Target, Helix-turn-helix DNA binding domain protein: MATTKPAEVDTVLVSCDALAAYMEDGRFSVRSLARAVEVILVRDWVAGRPRPTCSSASIGHLRSGARRRCRRDRARAIEEALGATSGSLFRMKVRPDDWYLANAA

Starting binder, an antibody Fv with its heavy-chain and light-chain variable domains: VH: QVQLQQPGAELVKPGASVKLSCKASGYFTPKDTMNWVKQRPGQGLEWIGNVWAGFGVTNYNEKFKNKATLTVDTSSSTAYMQLSSLTSDDSAFYYCVRWYGPKKAYWGQGTLVTVSA VL: EIVMTQAAPSVPVTPGESVSISCRSSKSLKGATGKLALNWFLQRPGQSPQLLIYRASNRASGVPDRFSGSGSETAFTLRTSRVEAEDVGVYYCMQDLGDTSTFGSGTKLELK

Backbone model:
């Protein structure tokens, strides 16, 4: 039936200093990364849904540590734009129900 | 190692446009930017702008925002700069520069653009 | 807009001398992680520029150790000890903080 879509699942930024280091190593500003992220999101965009966006402010809040939560699709796009291994900058937020399943193995 | 191929010269008329090419060896990565630099004979370097080769995201020096248009074709690993409304002030060498991260910058040999009536 | 100033348009040298070339920025070039976004290039006569120093003080691959860079947030120095004939050319500083870059006007190193 209905399932949580990957883009709707939250992630948590592991370290804002690590994000800043990746951005500086790739010579990304908050503006250029936001634009690269938006290009990636539009590439994967499903017709009939609102066009995805990514603001410079959203990237700036993540880099400064003012925000740590990020939608999964945006988090993966940030990692792709920076050339980071998927999952290395943002960890999936495990919900209480999912915690049991993740630890049952 | 990394090679950037630019045509040696372009002769163009005032008021026309020209599209300069810069072919890179290999594929672009997320850290690659293609930069363009102007140098009039006997004068200094001016940064025109860049493009993030994997994403097509561009940044321009305000001085060149209405003069230059930067694009990239990832399938051919080629960056382009179109210069519009050419005047004698546009006669110069134009270098492409591939930046890979903070410590590697590879320069083409430059294209001499001559704008002559 | 960040303005890059190289006050000396040329510096005459004798081979074997040590020389310093200065560059100043109108704003701090200190990035988010504390690193300085300042590069130095050498353009030898008839050649394309080559990267010498990145992040103010790091030598690019293949650059002789007689070249060194130093600086603070707005004031930068390129030094070459024991100048050789191959060091003749024009030296440019360049800022790459943020989205855009700016070259200094250049300083020509020429033999006396």
């Amino acid at each position: 039936m209905a399932t949580t879509k990957p883009a709707e699942v939250d992630t948590v930024l592991v370290s804002c200093d690590a994000l800043a280091a990746y951005m500086e190593d790739g010579r990304f500003s908050v503006r250029s990364l936001a634009r690269a992220v938006e290009v990636i999101l539009v590439r994967d965009w499903v017709a009939g849904r609102p066009r995805p966006t990514c603001s410079s402010a959203s990237i700036g809040h993540l880099r400064s540590g003012a925000r740590r939560r990020c939608r999964r699709d945006r988090a993966r796009a940030i990692e792709e734009a920076l050339g980071a291994t998927s999952g290395s900058l943002f960890r999936m937020k495990v919900r209480p129900d999912d915690w049991y399943l993740a630890n049952a193995a | 190692q990394v090679q950037l191929q630019q045509p040696g010269a372009e002769l163009v008329k005032p008021g026309a446009s020209v599209k300069l090419s810069c072919k890179a060896s290999g594929y672009f990565t997320p850290k690659d930017t293609m930069n363009w630099v102007k140098q009039r004979p006997g004068q200094g370097l001016e940064w025109i702008g860049n493009v993030w080769a994997g994403f097509g995201v561009t940044n321009y020096n305000e001085k060149f925002k209405n003069k230059a248009t930067l694009t990239v074709d990832t399938s051919s690993s080629t960056a382009y700069m179109q210069l519009s409304s050419l005047t004698s002030d546009d006669s110069a060498f134009y270098y492409c520069v591939r930046w890979y991260g903070p410590k590697k910058a590879y320069w083409g040999q430059g294209t001499l653009v001559t704008v002559s009536a | 807009e960040i303005v890059m100033t190289q006050a000396a348009p040329s510096v005459p040298v004798t081979p074997g001398e040590s020389v310093s070339i200065s560059c100043r920025s109108s704003k701090s070039l200190k990035g988010a992680t504390g690193k300085l976004a300042l590069n130095w290039f050498l353009q030898r006569p008839g050649q394309s520029p080559q990267l010498l120093i990145y992040r103010a003080s790091n030598r690019a691959s293949g650059v002789p150790d007689r070249f060194s860079g130093s600086g603070s947030e707005t004031a930068f120095t390129l030094r070459t000890s024991r100048v050789e004939a191959e060091d003749v050319g024009v030296y440019y500083c360049m800022q790459d903080l943020g989205d855009t870059s700016t070259f200094g006007s250049g300083t020509k190193l020429e033999l006396k």

The site combines helix residues, including Ala20, Glu24, Asp25, Arg35, Ala36 and Ile40, with a loop at Arg27, Phe28 and Ser29. It therefore offers acids, arginines and a greasy patch. In the starting model, heavy-chain Phe55 sits on the greasy patch, heavy-chain Trp52 covers the loop, and light-chain Thr33 meets Glu24. Binder residues are numbered sequentially along each chain.

Structures here are computed, and so are the verdicts on binding, which come from scoring those predicted interfaces; nothing is measured. Each round is judged against the running best.

## Round 1: light-chain position 33

Q: Is light-chain p.Thr33Gly predicted to raise binding?

A: It isn't; it is predicted to lower it, so the starting design remains the running best. Thr33, in CDR-L1, packs against target Ala20 and Glu24 and hydrogen-bonds to Glu24. Gly33 keeps only a backbone hydrogen bond to Glu24. Light-chain Arg55 gains a hydrogen bond to the backbone of Glu24, but this apparently doesn't make up for the missing side chain.

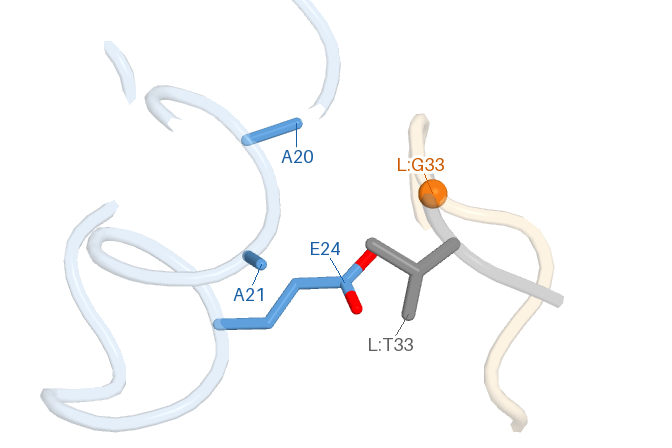
Light-chain p.Thr33Gly, old side chain gray and new one orange, with target Ala20, Ala21 and Glu24 in blue. In every panel, a dashed line is a polar contact in that particular model; the discussion ignores those that don't recur across predictions.

## Round 2: heavy-chain position 55

Q: Predicted gain, loss or no change from heavy-chain p.Phe55Glu?

A: Loss, and a large one; the substitution is dropped. Phe55, in CDR-H2, packs on target Ala36, Ile40 and Ala81. With Glu55, the model no longer places the binder reliably, so no new contacts can be read. The likely reason is that a charged side chain is poorly suited to a greasy patch.

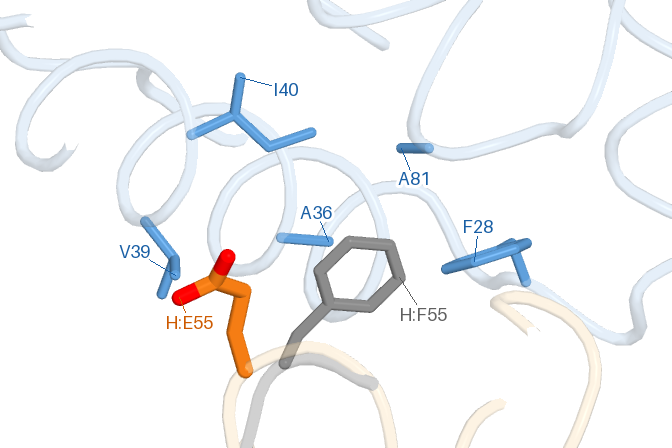
Heavy-chain p.Phe55Glu, laid onto the earlier design's pose, with target Phe28, Ala36, Val39, Ile40 and Ala81.

## Round 3: three positions together

Q: Good or bad for predicted binding: heavy-chain p.Trp52Phe and p.Gly101Ser with light-chain p.Thr33Asp?

A: Bad, and the running best stands. Phe52 still packs on target Arg27, Phe28 and Ser32 but leaves Gly26. Ser101, like Gly101, only grazes Asp25 and Arg27. Asp33 replaces a hydrogen bond to Glu24 with a second negative charge nearby, a plausible source of repulsion. Heavy-chain Pro30 also leaves Gly83. The trio can't show which substitution does the harm.

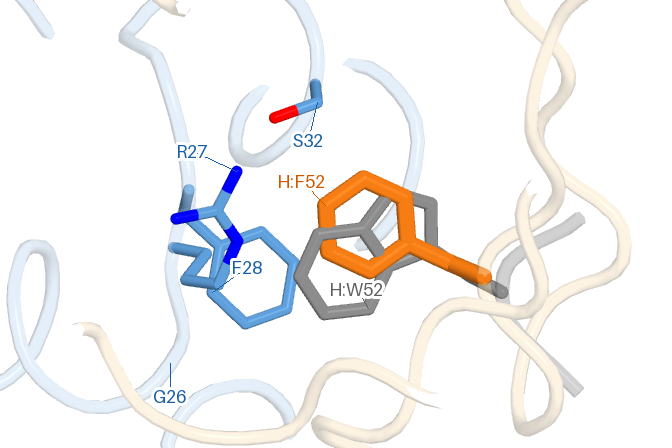
Heavy-chain p.Trp52Phe, with target Gly26, Arg27, Phe28 and Ser32.

## Round 4: three positions together

Q: Relative to the running best, would heavy-chain p.Thr33Leu and p.Val57Trp with light-chain p.Thr33Lys be expected to raise or lower binding to the target?

A: Lower it, most likely, and by a wide margin; none is kept. Before the change, heavy-chain Thr33 lies near Arg27, Val57 packs on Arg35, and light-chain Thr33 holds Glu24. Afterwards the model gives no dependable placement. The contacts therefore can't explain the drop or assign blame among the three.

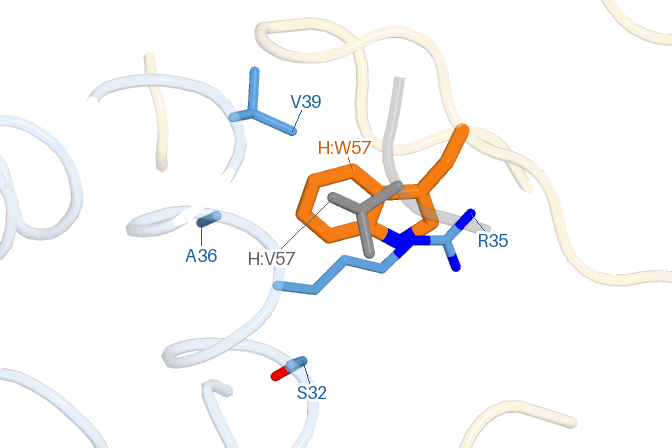
Heavy-chain p.Val57Trp, with target Ser32, Arg35, Ala36 and Val39.

## Round 5: heavy-chain position 55

Q: Would you expect heavy-chain p.Phe55Leu to loosen this binder's hold on the target?

A: Yes, the prediction is that it loosens, and Phe55 stays. Leu55 is still greasy and still packs on target Ala36 and Ile40, but it loses Ala81. A smaller side chain without an aromatic ring probably covers less of the patch.

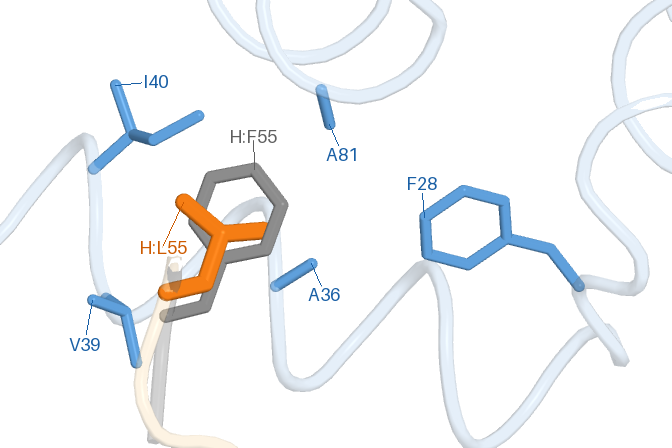
Heavy-chain p.Phe55Leu, with target Phe28, Ala36, Val39, Ile40 and Ala81.

## Round 6: heavy-chain position 101

Q: Is heavy-chain p.Gly101Val predicted to raise binding?

A: It isn't; it is predicted to lower it, and Gly101 is retained. In CDR-H3, Gly101 sits at the edge of Asp25 and Arg27, while Val101 packs on Gly26 and Arg27. Light-chain Arg55 gains a salt bridge with Asp25, and light-chain Ser101 a hydrogen bond to Arg27. However, heavy-chain Pro30 leaves Gly83 and Trp99 leaves Arg27. Perhaps the added bulk displaces these neighbours.

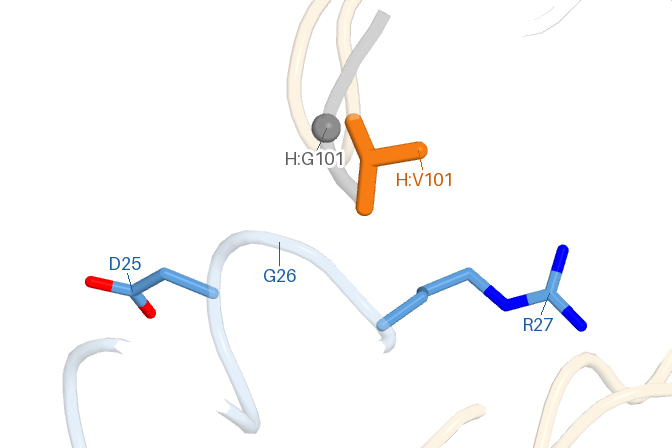
Heavy-chain p.Gly101Val, with target Asp25, Gly26 and Arg27.

## Round 7: heavy-chain position 31

Q: Predicted gain, loss or no change from heavy-chain p.Lys31Thr?

A: No change to speak of, so the substitution isn't carried forward. Lys31, in CDR-H1, forms a salt bridge with target Asp25. Thr31 can't, but it packs on Gly26 and Leu82, while light-chain Arg55 forms its own salt bridge with Asp25. One positive charge seems to stand in for the other.

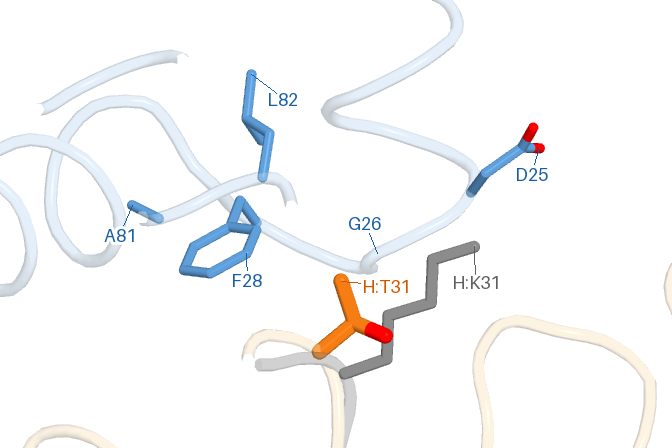
Heavy-chain p.Lys31Thr, with target Asp25, Gly26, Phe28, Ala81 and Leu82.

## Round 8: heavy-chain position 101

Q: Good or bad for predicted binding: heavy-chain p.Gly101Ser?

A: Neither good nor bad, and the running best keeps Gly101. Both residues make only marginal contact with target Asp25 and Arg27. Around them, heavy-chain Thr33 gains a hydrogen bond to Arg27 while light-chain Asp96 stops packing on it. Serine is small, which may be why it is tolerated here.

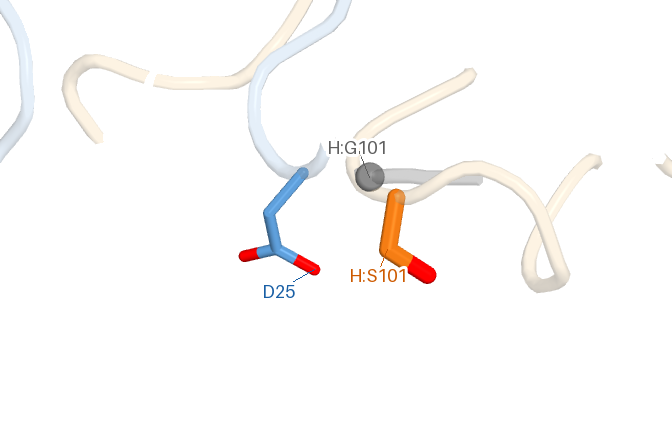
Heavy-chain p.Gly101Ser, with target Asp25.

## Round 9: heavy-chain position 58

Q: Relative to the running best, would heavy-chain p.Thr58Tyr be expected to raise or lower binding to the target?

A: Lower it, most likely; Thr58 stays. In CDR-H2, Thr58 makes a backbone hydrogen bond to target Arg35. Tyr58 loses it and merely skirts Arg31 and Arg35. Light-chain Ala32 and Thr33 gain backbone hydrogen bonds to Glu24, but heavy-chain Pro30 leaves Gly83 and light-chain Lys35 leaves Glu24. The larger ring may not fit without disturbing the backbone.

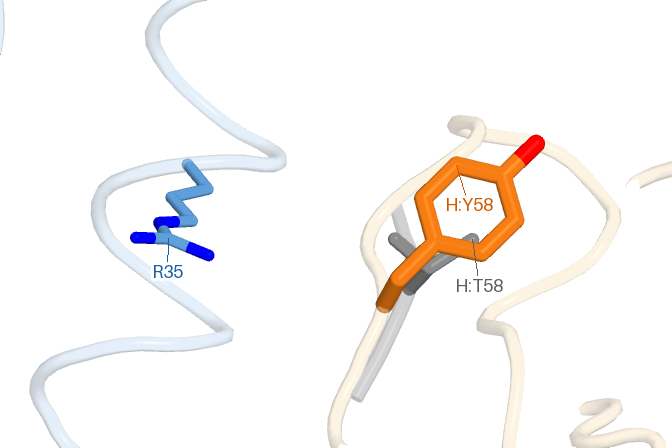
Heavy-chain p.Thr58Tyr, with target Arg35.

## Round 10: heavy-chain position 52

Q: Would you expect heavy-chain p.Trp52Phe, now alone, to loosen this binder's hold on the target?

A: No, the prediction is that it tightens it, and Phe52 enters the running best. Phe52 keeps the packing on target Arg27, Phe28 and Ser32 and gives up Gly26; light-chain Lys35 also leaves Glu24. Fewer contacts don't explain a gain. Possibly the smaller aromatic ring simply fits the loop better.

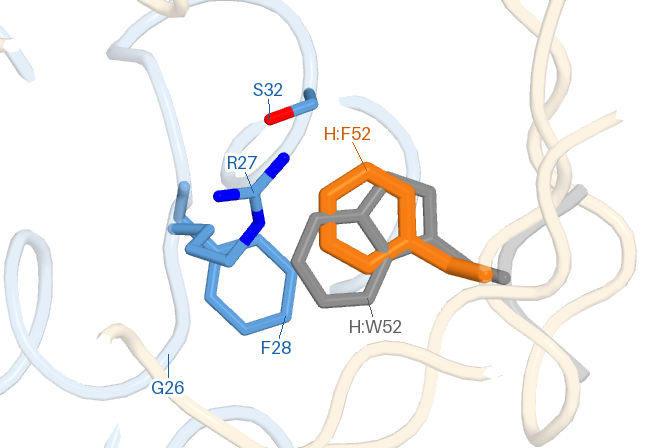
Heavy-chain p.Trp52Phe, with target Gly26, Arg27, Phe28 and Ser32.

## Round 11: three positions together

Q: Are heavy-chain p.Phe55Leu and p.Trp99Asp with light-chain p.Asp99Glu predicted to raise binding?

A: They aren't; together they are predicted to lower it, and all three are left out. Leu55 keeps Ala36, Ile40 and Ala81, and Glu99 keeps the hydrogen bond to target Ser29. Asp99 in the heavy-chain, though, scarcely reaches Arg27, where Trp99 packs. Phe52 loses Arg27 and Ser32, and heavy-chain Pro102 loses Asp25. Losing the broad Trp99 surface may contribute, but the trio doesn't isolate it.

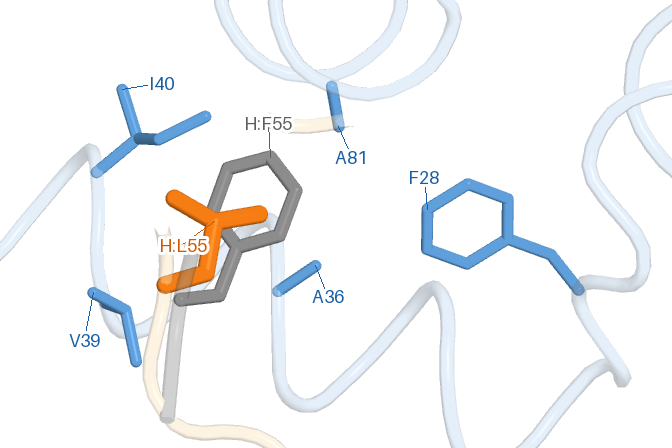
Heavy-chain p.Phe55Leu, with target Phe28, Ala36, Val39, Ile40 and Ala81.

## Round 12: three positions together

Q: Predicted gain, loss or no change from heavy-chain p.Phe55Val with light-chain p.Ala32Thr and p.Asp99Leu?

A: Loss, and a large one; the running best is unchanged. Val55 packs on target Ala36 and Val39 but no longer on Ile40 or Ala81. Thr32 trades packing on Arg63 for hydrogen bonds to Glu24, and Leu99 packs on Ser29 without Asp99's hydrogen bond. The whole binder shifts, and heavy-chain Phe52 and Trp99 both leave Arg27. Blame can't be divided among the three.

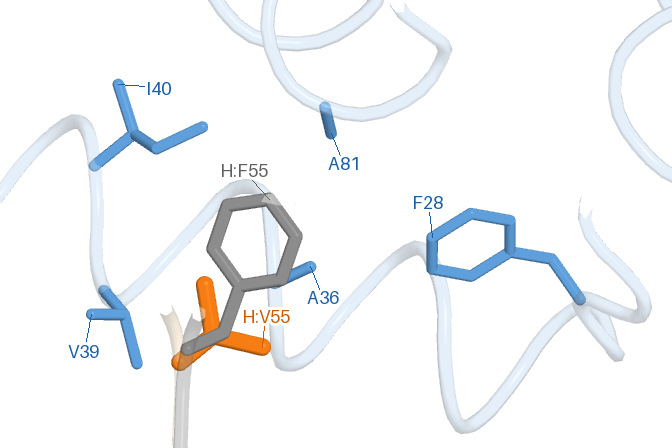
Heavy-chain p.Phe55Val, with target Phe28, Ala36, Val39, Ile40 and Ala81.

## Round 13: light-chain position 31

Q: Good or bad for predicted binding: light-chain p.Gly31Leu?

A: Good, and Leu31 joins Phe52 in the running best. In CDR-L1, Gly31 hardly meets target Glu24, whereas Leu31 packs against it. The likely benefit is added contact surface where glycine has no side chain to offer.

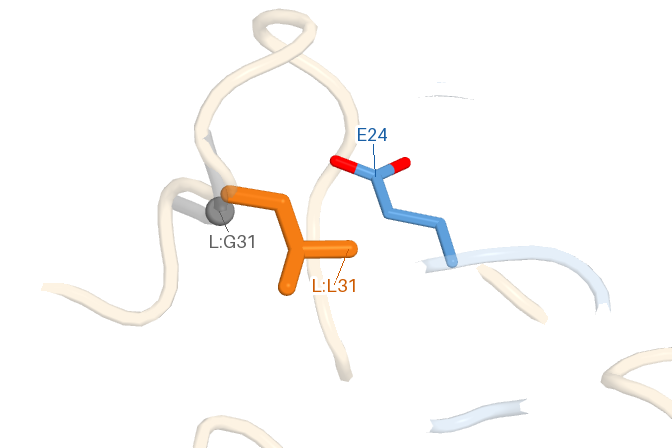
Light-chain p.Gly31Leu, with target Glu24.

## Round 14: three positions together

Q: Relative to the running best, would heavy-chain p.Phe52Trp and p.Thr58Ile with light-chain p.Asp99Ser be expected to raise or lower binding to the target?

A: Lower it, most likely, and severely; none is adopted. The running best has Phe52 on the Arg27 loop, Thr58's backbone hydrogen bond to Arg35, and light-chain Asp99's salt bridge with Arg31. With all three changed, the predicted placement is unreliable, so the cause can't be pinned to one.

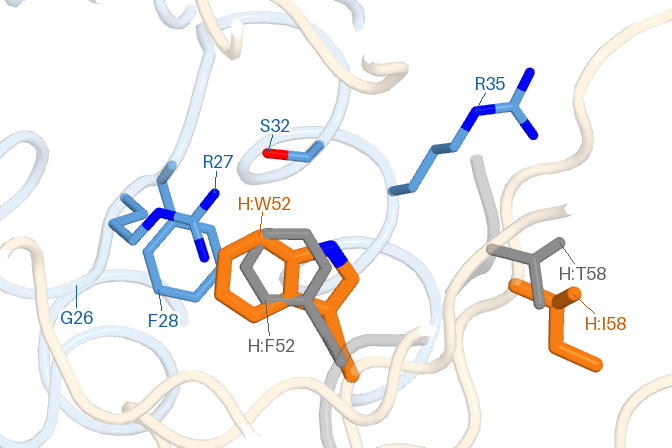
Heavy-chain p.Phe52Trp and p.Thr58Ile, with target Gly26, Arg27, Phe28, Ser32 and Arg35.

## Round 15: heavy-chain position 29

Q: Would you expect heavy-chain p.Thr29Ser to loosen this binder's hold on the target?

A: No, the hold is predicted to be unchanged, and Thr29 stays. Neither residue has a lasting contact with the target. The two are also chemically alike: small, polar and uncharged.

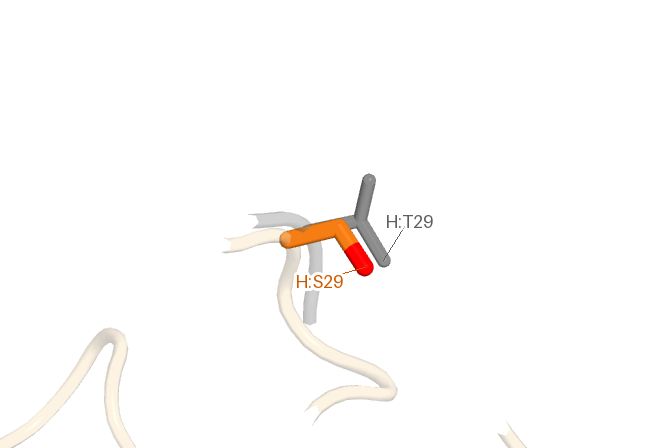
Heavy-chain p.Thr29Ser, with no target residue close enough to be drawn.

## Round 16: three positions together

Q: Are heavy-chain p.Pro30Trp and p.Phe52Tyr with light-chain p.Arg55Tyr predicted to raise binding?

A: They aren't; binding is predicted to be flat, and the running best stands. Trp30 adds target Gly26 and Leu82 to Pro30's contact with Gly83. Tyr52 keeps Phe52's packing and adds hydrogen bonds to Ser32 and the Arg27 backbone. Light-chain Tyr55 removes a positive charge near Arg27 but barely meets Glu24. The contacts don't explain why these additions bring no gain.

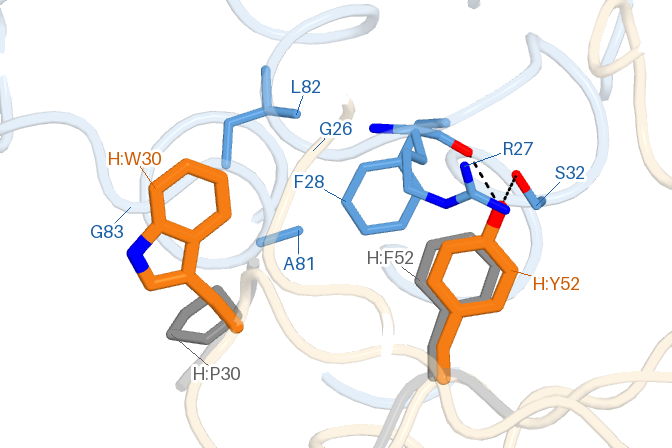
Heavy-chain p.Phe52Tyr and p.Pro30Trp, with target Gly26, Arg27, Phe28, Ser32, Ala81, Leu82 and Gly83.

## Round 17: heavy-chain position 52

Q: Predicted gain, loss or no change from heavy-chain p.Phe52Leu?

A: Loss, so Phe52 is kept. Leu52 still packs on target Phe28 and Ser32 but not on Arg27, and heavy-chain Val57 leaves Ala36. Leucine lacks the flat aromatic surface of phenylalanine, which may matter on this loop.

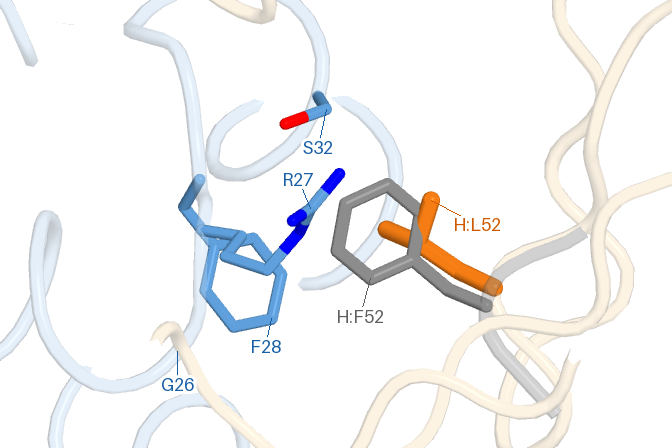
Heavy-chain p.Phe52Leu, with target Gly26, Arg27, Phe28 and Ser32.

## Round 18: three positions together

Q: Good or bad for predicted binding: heavy-chain p.Ala53Pro, p.Gly54Arg and p.Tyr100Glu?

A: Good, and all three enter the running best. None of these positions steadily touches the target, before or after. Elsewhere, heavy-chain Lys31 gains packing on Gly26 and Thr33 a hydrogen bond to Arg27, while Pro30 leaves Gly83 and Phe52 leaves Arg27. These mixed shifts don't clearly explain the gain, and the trio can't be separated.

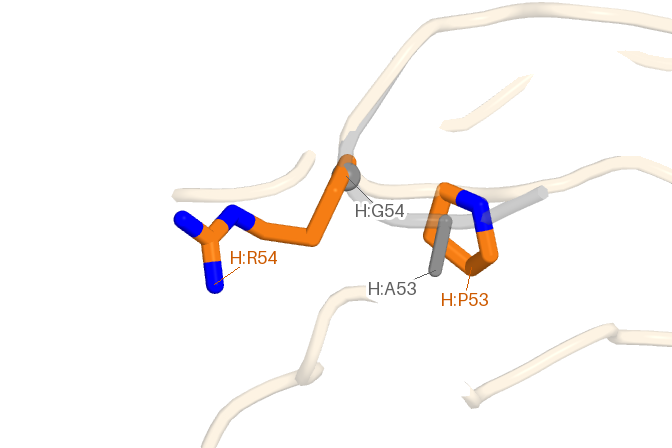
Heavy-chain p.Ala53Pro and p.Gly54Arg, with no target residue close enough to be drawn.

## What this target wants from a binder

The overall best is the round 18 design, carrying heavy-chain Phe52, Pro53, Arg54 and Glu100 and light-chain Leu31. It is predicted to bind far better than the start: VH: QVQLQQPGAELVKPGASVKLSCKASGYFTPKDTMNWVKQRPGQGLEWIGNVFPRFGVTNYNEKFKNKATLTVDTSSSTAYMQLSSLTSDDSAFYYCVRWEGPKKAYWGQGTLVTVSA VL: EIVMTQAAPSVPVTPGESVSISCRSSKSLKLATGKLALNWFLQRPGQSPQLLIYRASNRASGVPDRFSGSGSETAFTLRTSRVEAEDVGVYYCMQDLGDTSTFGSGTKLELK

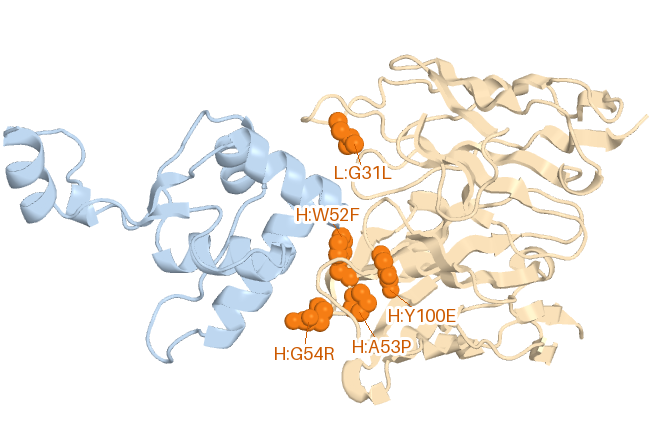
The whole final complex, target pale blue and binder pale orange, with side chains that differ from the start as orange spheres.

The predictions favor a large aromatic at heavy-chain 55, over target Ala36, Ile40 and Ala81. Leucine alone is worse there, and glutamate far worse. At heavy-chain 52, beside Phe28 and Ser32, they favor phenylalanine over tryptophan or leucine; tyrosine is level, though only tested in company.

Around Glu24, they favor light-chain threonine at 33, which both packs and hydrogen-bonds, and leucine at 31. Glycine at 33 is worse; aspartate and lysine appear only in losing combinations. Light-chain Asp96 and Asp99 offer negative charge to Arg27 and Arg31. Every replacement of Asp99 falls in a losing group, so its importance is suggested, not isolated.

A positive charge near Asp25 looks useful, but Lys31 isn't essential. Bulk is best avoided at heavy-chain 101, where valine hurts and serine doesn't, and at 58, where tyrosine hurts. Finally, residues away from the contact surface can still matter to the prediction, even when the contacts don't say why.